Designing a minibinder against a DUF4279 domain-containing protein

The target is a DUF4279 domain-containing protein from Pseudomonadota.

Target sequence: MLRVSGSTVKVRRFLATSSIQPSRVFWKGAPGTPKSRGPINISGFNIELSGAYGIVEQAAQASQFIRRHKQDFLLVRSLGFSAATIDFGLYDLATEDRPWPCYRIPRPLVLLASELGCSIELSFYGMPPDAS

Starting binder: GEKRTLIFRDEDGNPVAEVVLTDEEIVVKANLNAPGYEPPPPDLSVEERKKLPKKGKPPDHIIIPDDVNDFDSLVESLREQAKENGLTVEELPQ

The predicted pose of the binder on its target:
Amino acid sequence: MLRVSGSTVKVRRFLATSSIQPSRVFWKGAPGTPKSRGPINISGFNIELSGAYGIVEQAAQASQFIRRHKQDFLLVRSLGFSAATIDFGLYDLATEDRPWPCYRIPRPLVLLASELGCSIELSFYGMPPDAS
Amino acid sequence: GEKRTLIFRDEDGNPVAEVVLTDEEIVVKANLNAPGYEPPPPDLSVEERKKLPKKGKPPDHIIIPDDVNDFDSLVESLREQAKENGLTVEELPQ
Repeated sequence: MLRVSGSTVKVRRFLATSSIQPSRVFWKGAPGTPKSRGPINISGFNIELSGAYGIVEQAAQASQFIRRHKQDFLLVRSLGFSAATIDFGLYDLATEDRPWPCYRIPRPLVLLASELGCSIELSFYGMPPDAS
Repeated sequence: GEKRTLIFRDEDGNPVAEVVLTDEEIVVKANLNAPGYEPPPPDLSVEERKKLPKKGKPPDHIIIPDDVNDFDSLVESLREQAKENGLTVEELPQ
């Protein structure tokens, strides 16, 4: 998932220019969630890059999406958002049979993200044995 | 090729994560059975994720910065991330 945050003006500019449909758009000053941390303090949006659950498939589909939509990623970079992060959710790698699940991120994807001004976040959604 | 191996340890010295840096890939291993591990909520903003409690817990994520393309700079970033989680980093000899 691409996670972008910054000023409201930059978010509006991106939405007006790009044809990509974000999965979430949020606005500074809007009410927070029911378990509120106060009003939303920054504007932004999330874009799904892959529907796969495995890391190999997620990385491949994300790379293809980025290359297909490279102009939209260049737009994100040129607008100068406060944060632009490609998040890989590693939820499906929580197996009780493996003591240390292993996640592999190809260097070409790391270099592509860096070229586009995006950091990469690896989020561990695994479950302990007997807790799932 | 160059290989850098980092072990993340909790305050008791138990290994909770390992990161291997090579020319071809970054490999991350996480001990998902570590005490106190909690998966992060899905679909958060970057700012909302920064507000999650981190102290005294195994890491729920690792970040590869957008401006760090050499191993020494990446290792320094990983050490800072470990410190933010109350973890120490040991680099294994090659």

Every structure here, and every gain, loss or tie in binding, is a computational prediction rather than a measurement.

1. With V46I, the design ranks about the same as the starting binder. In the binder's first helix, Val46 rests against the target's Ala83, and the longer isoleucine also reaches Arg3 and Thr85. The extra methyl group fits but brings no evident benefit, so the starting binder remains the current lead.

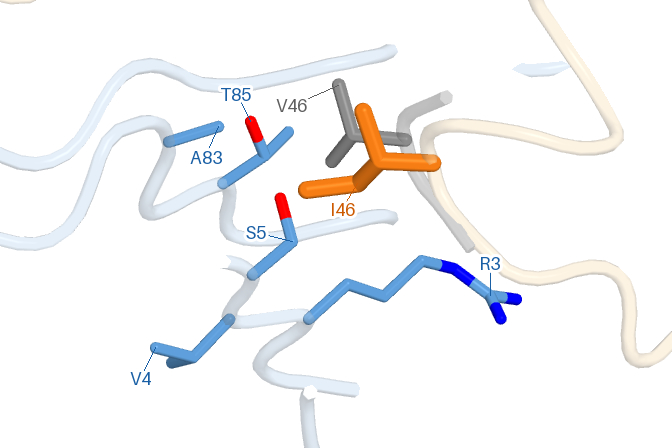
V46I near the target's Arg3, Ala83 and Thr85, with the old side chain gray, the new one orange and target residues blue. Throughout, dashed lines are the polar contacts of just the one model drawn; the text counts only contacts that most of the models share.

2. L32F is expected to make a stronger binder. Leu32, in a binder loop, lies against the target's Ala94, Pro101 and Gly126, whereas phenylalanine meets the target's Phe124, which binder Tyr37 now leaves. Pairing these aromatic rings plausibly gives better nonpolar packing. This design becomes the current lead.

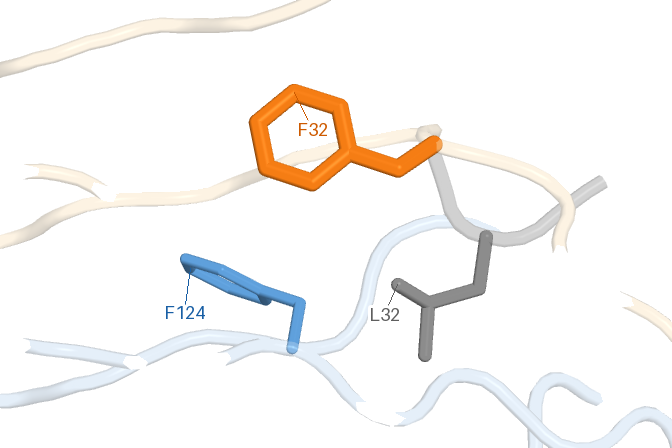
L32F beside the target's Phe124, with the old binder overlaid on the new pose.

3. The I62L/F71L design ranks better. On the binder's fourth strand, Leu62 keeps isoleucine's backbone hydrogen bond to the target's Leu122 and its packing against Phe124. In the second helix, Leu71 only grazes the target's Arg107, while binder Thr22 and Ile26 regain contact with that arginine. Either mutation could be responsible, and both join L32F in the current lead.

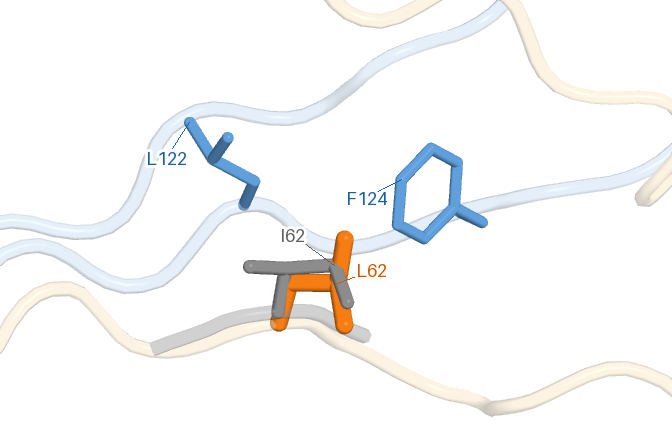
I62L with the target's Leu122 and Phe124.

4. D23E/I63H is predicted to weaken binding. Before and after, binder loop position 23 scarcely meets the target's Arg107, and strand position 63 only skims Ser119, Ile120 and Glu121. The contacts do not explain the decline.

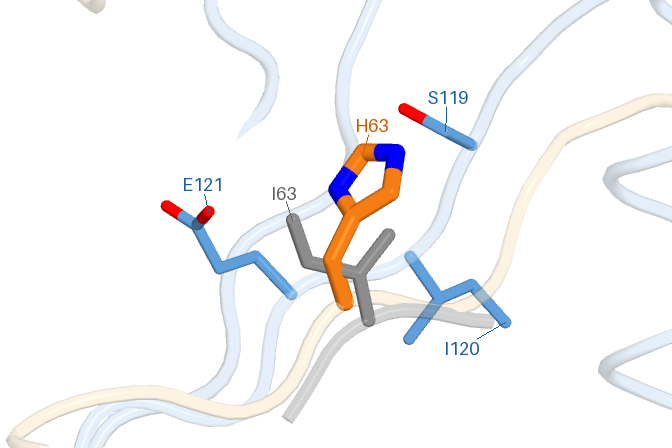
I63H near the target's Ser119, Ile120 and Glu121.

5. A30L/P40K ranks worse than the current lead. On the binder's third strand, Leu30 keeps alanine's contacts and adds the target's Tyr103. Lys40, replacing a loop proline that lies on the target's Tyr125, adds a salt bridge to Glu121 and hydrogen bonds to Ser123 and Phe124. However, binder Pro42 and Asp43 lose backbone hydrogen bonds to the target's Arg3 and Arg24, so the new contacts may come at the expense of the loop's fit.

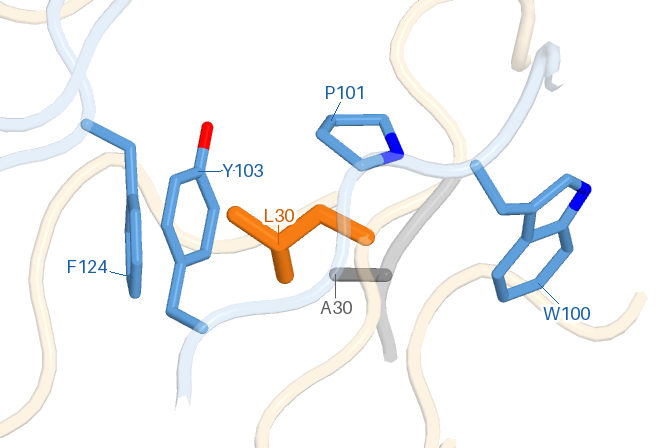
A30L among the target's Pro101, Tyr103 and Phe124.

6. E38Y/L44A is expected to give a much weaker binder. Both mutations lie in the binder's long loop. Glu38 hardly touches the target, while tyrosine reaches its Pro129, and Ala44 retains leucine's backbone hydrogen bonds to the target's Arg3 and Asn46. Farther away, binder Thr22 and Ile26 let go of the target's Arg107, but the local contacts leave so large a drop unexplained.

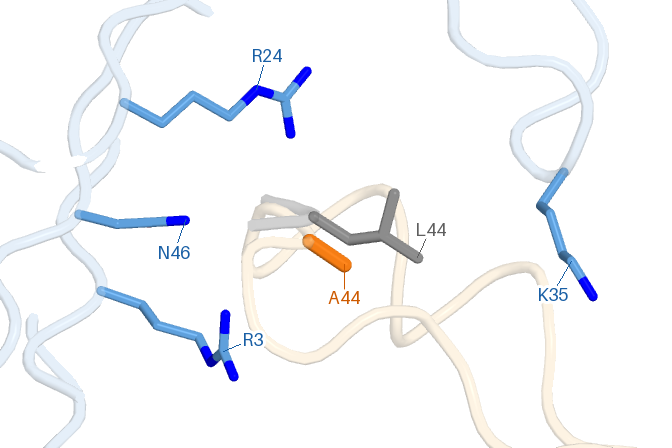
L44A near the target's Arg3, Arg24 and Asn46.

7. With F32L, the design ranks far worse. The restored binder leucine touches the target's Pro101 and still reaches Phe124, so simply contacting that ring is not enough. Together with design 2, this suggests that the broad, flat phenylalanine suits the site better than a branched aliphatic side chain.

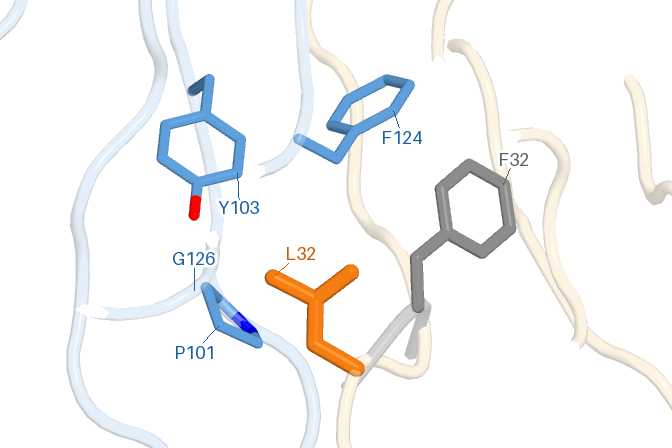
F32L near the target's Pro101 and Phe124.

8. V28P sharply lowers predicted binding. Val28, in the binder's third strand, forms a backbone hydrogen bond with the target's Tyr103. Proline still packs against the target's Phe124, but that bond disappears, as does the one between binder Ala30 and target Pro101. Proline has no amide hydrogen and fits poorly within a strand, so it probably disrupts the pairing between the chains.

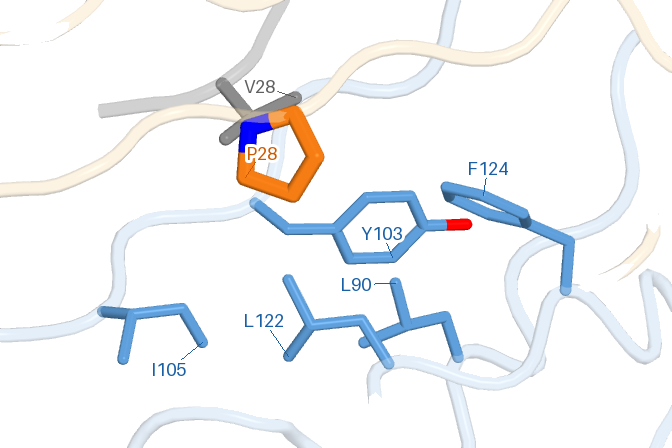
V28P among the target's Tyr103, Ile105 and Phe124.

9. The E25D/D60A design ranks far worse. Asp25, on the binder's third strand, preserves the salt bridge to the target's Arg104, and Ala60, in a loop, preserves the backbone bond to Phe124. Binder Thr22 and Ile26 lose the target's Arg107, and binder Tyr37 loses Tyr125. The shorter side chains may shift their surroundings, though their own contacts do not account for the result.

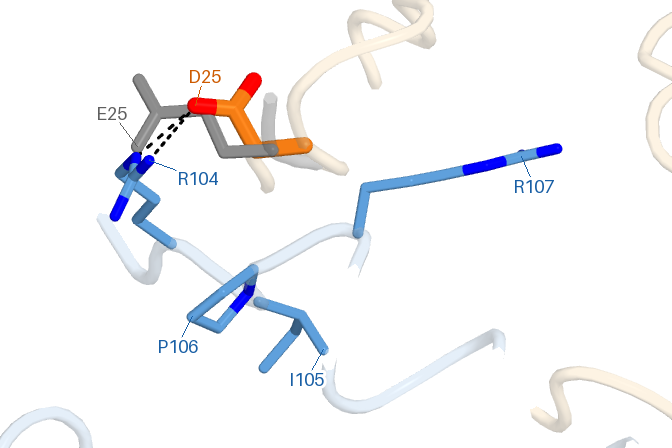
E25D beside the target's Arg104 and Arg107.

10. L62E/D66E is expected to be a far weaker binder. Glu62 gives up leucine's hold on the target's Leu122 and Phe124 and hydrogen-bonds to Ser119 instead. In the following binder loop, Glu66 loses aspartate's contacts with the target's Ser114, Gly117 and Cys118. A charge is probably unwelcome on the nonpolar patch that Leu62 covers, although either mutation could drive the loss.

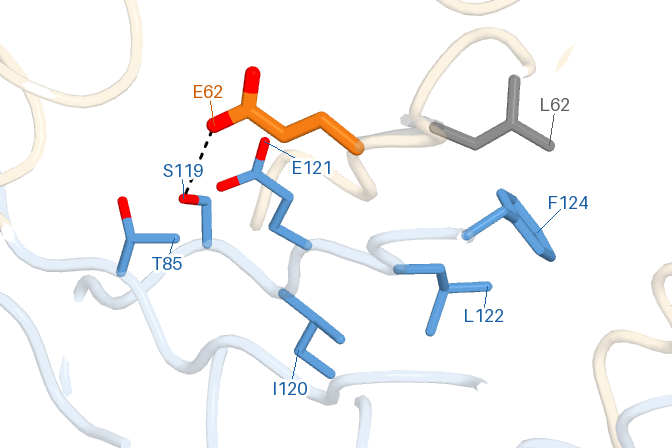
L62E near the target's Ser119, Leu122 and Phe124.

11. H61F ranks worse. His61, on the binder's fourth strand, lies against the target's Glu121, whereas phenylalanine only brushes Leu122 and Phe124. The flanking binder residues, Asp60 and Leu62, lose their backbone bonds to the target. A polar ring seems a better neighbor for the glutamate and may help keep the strands aligned.

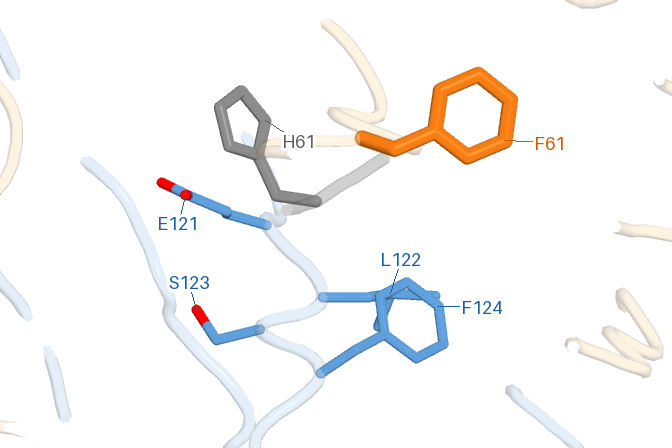
H61F near the target's Glu121, Leu122 and Phe124.

12. For E18S/S45T, the prediction is a weaker binder. Position 18, on the binder's second strand, stays at the fringe of the target's Trp100, and Thr45 packs on the target's Phe26 as serine does. Nearby, binder Asp43 loses its backbone bond to the target's Asn46. Threonine's branch might disturb this loop, but its effect cannot be separated from that of E18S.

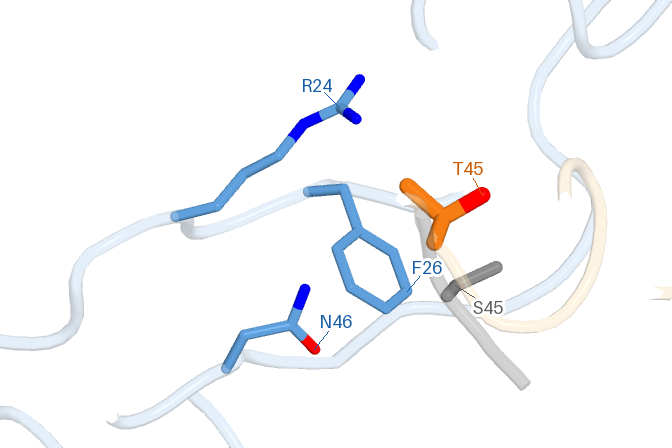
S45T with the target's Arg24, Phe26 and Asn46.

13. L71I leaves the ranking essentially unchanged. Leucine and isoleucine at this binder helix position both make only glancing contact with the target's Arg107, which may be why they are interchangeable. The current lead keeps Leu71.

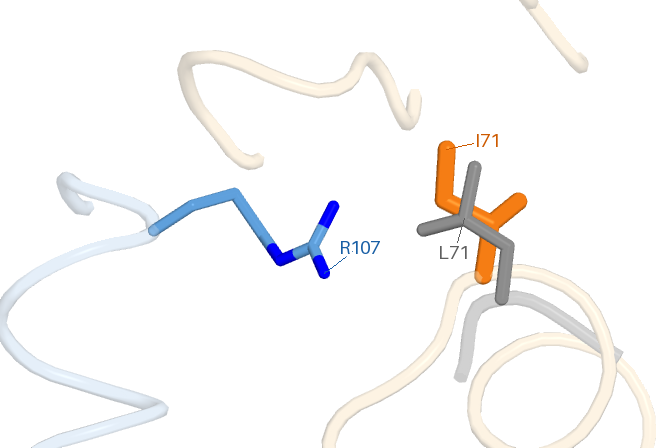
L71I near the target's Arg107.

14. The L44M/L71I design ranks worse. Since L71I alone is neutral, the methionine is the likely cause. Met44 loses leucine's backbone bonds to the target's Arg3 and Asn46, and binder Glu48 loses its salt bridge to Arg24. The more flexible side chain may let the loop drift from the target.

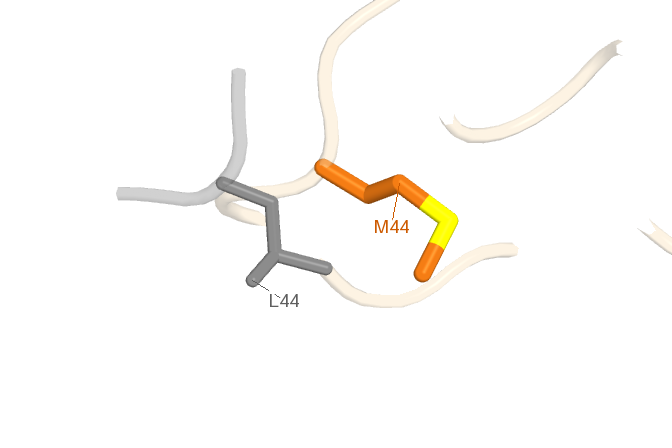
L44M, with the old binder overlaid on the new pose and no target residue close enough to draw.

15. E25G/Y37T is expected to be a weaker binder. Gly25 cannot form glutamate's salt bridge to the target's Arg104, and glycine tends to loosen a strand. In the binder's long loop, Thr37 lacks the ring that rests on the target's Tyr125 and barely reaches Met127. Either loss could explain the decline.

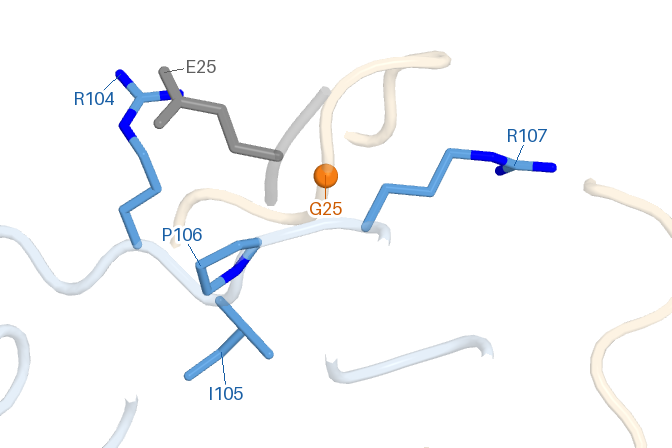
E25G near the target's Arg104 and Arg107.

16. With P42S/L44E, the ranking falls a long way. Binder Ser42 trades proline's backbone bond to the target's Arg3 for contacts with Arg24 and Asn46, while Glu44 finds no lasting partner despite those arginines. Binder Glu47 and Glu48 also lose polar contacts, suggesting that the pair of mutations unsettles both the loop and the following helix.

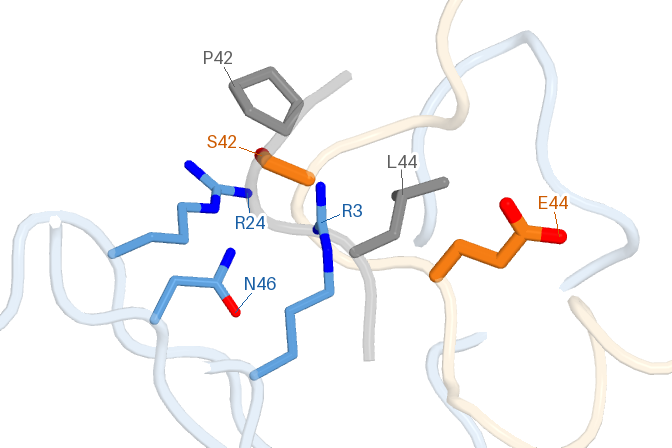
P42S/L44E near the target's Arg3, Arg24 and Asn46, with the old binder overlaid on the new pose.

17. P41V/R49A yields a much weaker predicted binder. Arg49, in the binder's first helix, forms salt bridges with the target's Asp87 and Glu121 and hydrogen bonds with Ser123 and Tyr125, all of which alanine loses. Val41 also drops the loop proline's contact with the target's Lys35. Losing the arginine's network is a plausible cause, though neither mutation is tested alone.

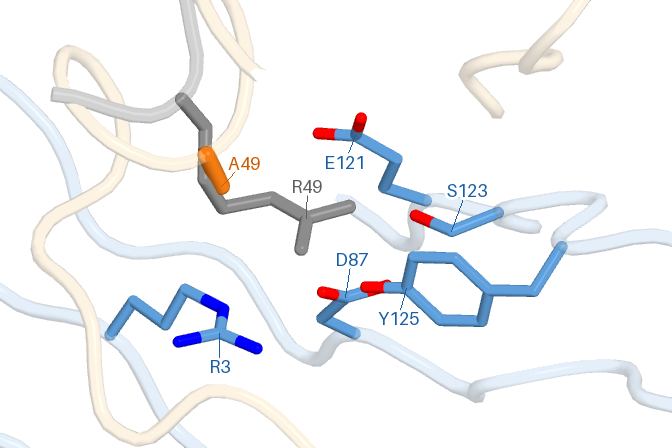
R49A with the target's Asp87, Glu121, Ser123 and Tyr125.

18. S45Y ranks worse. Tyrosine keeps serine's contact with the target's Phe26 and extends to Ile40, but binder Asp43 loses its packing on the target's Arg24 and its backbone bond to Asn46. As with the threonine in design 12, added bulk may displace the neighboring loop.

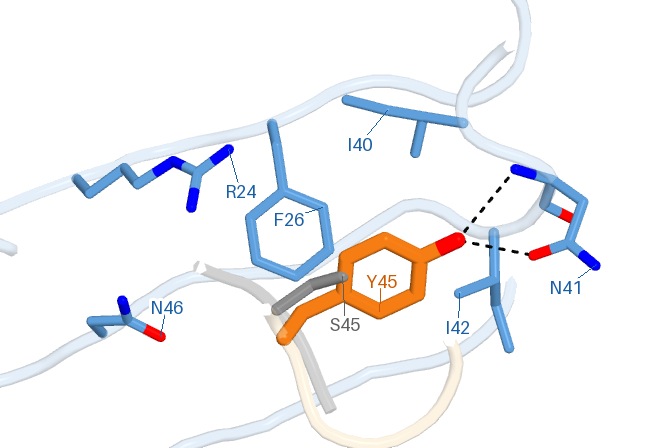
S45Y near the target's Arg24, Phe26, Ile40 and Asn46.

The best design overall is design 3, carrying L32F/I62L/F71L. It ranks far better than the starting binder, and its interface is predicted with confidence.

Final binder: GEKRTLIFRDEDGNPVAEVVLTDEEIVVKANFNAPGYEPPPPDLSVEERKKLPKKGKPPDHLIIPDDVNDLDSLVESLREQAKENGLTVEELPQ

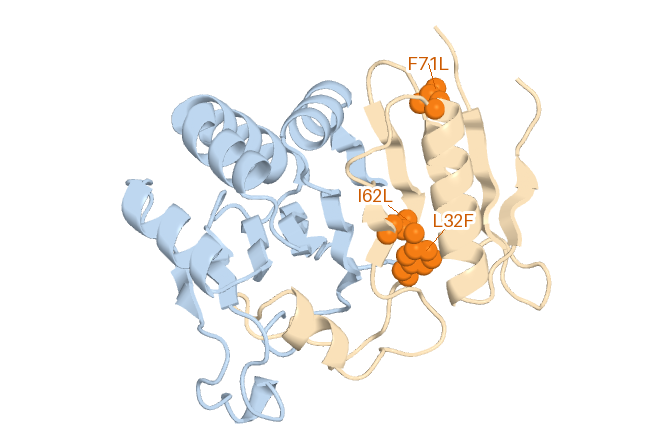
The final complex, with the target pale blue, the binder pale orange and the side chains that differ from the start as orange spheres.

The predictions favor a binder that pairs backbone to backbone with two stretches of the target: binder residues 24 to 30 along target Pro101 to Arg107, and binder residues 60 to 64 along target Ile120 to Phe124. Around the target's Phe124 they favor nonpolar side chains, with binder Val28, Ala30 and Leu62 joined by a phenylalanine at 32, the best-supported single gain. Beside the target's Glu121, histidine at binder position 61 is preferred to phenylalanine.

Designs with paired mutations also suggest keeping binder Arg49 for the target's Asp87 and Glu121, Glu25 for its Arg104, and Tyr37 for its Tyr125. The binder's long loop fares best with its prolines, Leu44 and a small serine at 45, while positions 46 and 71 tolerate isoleucine. The predictions argue against proline at 28, probably against charge at 62, and against larger side chains that gain a contact while nearby backbone hydrogen bonds are lost.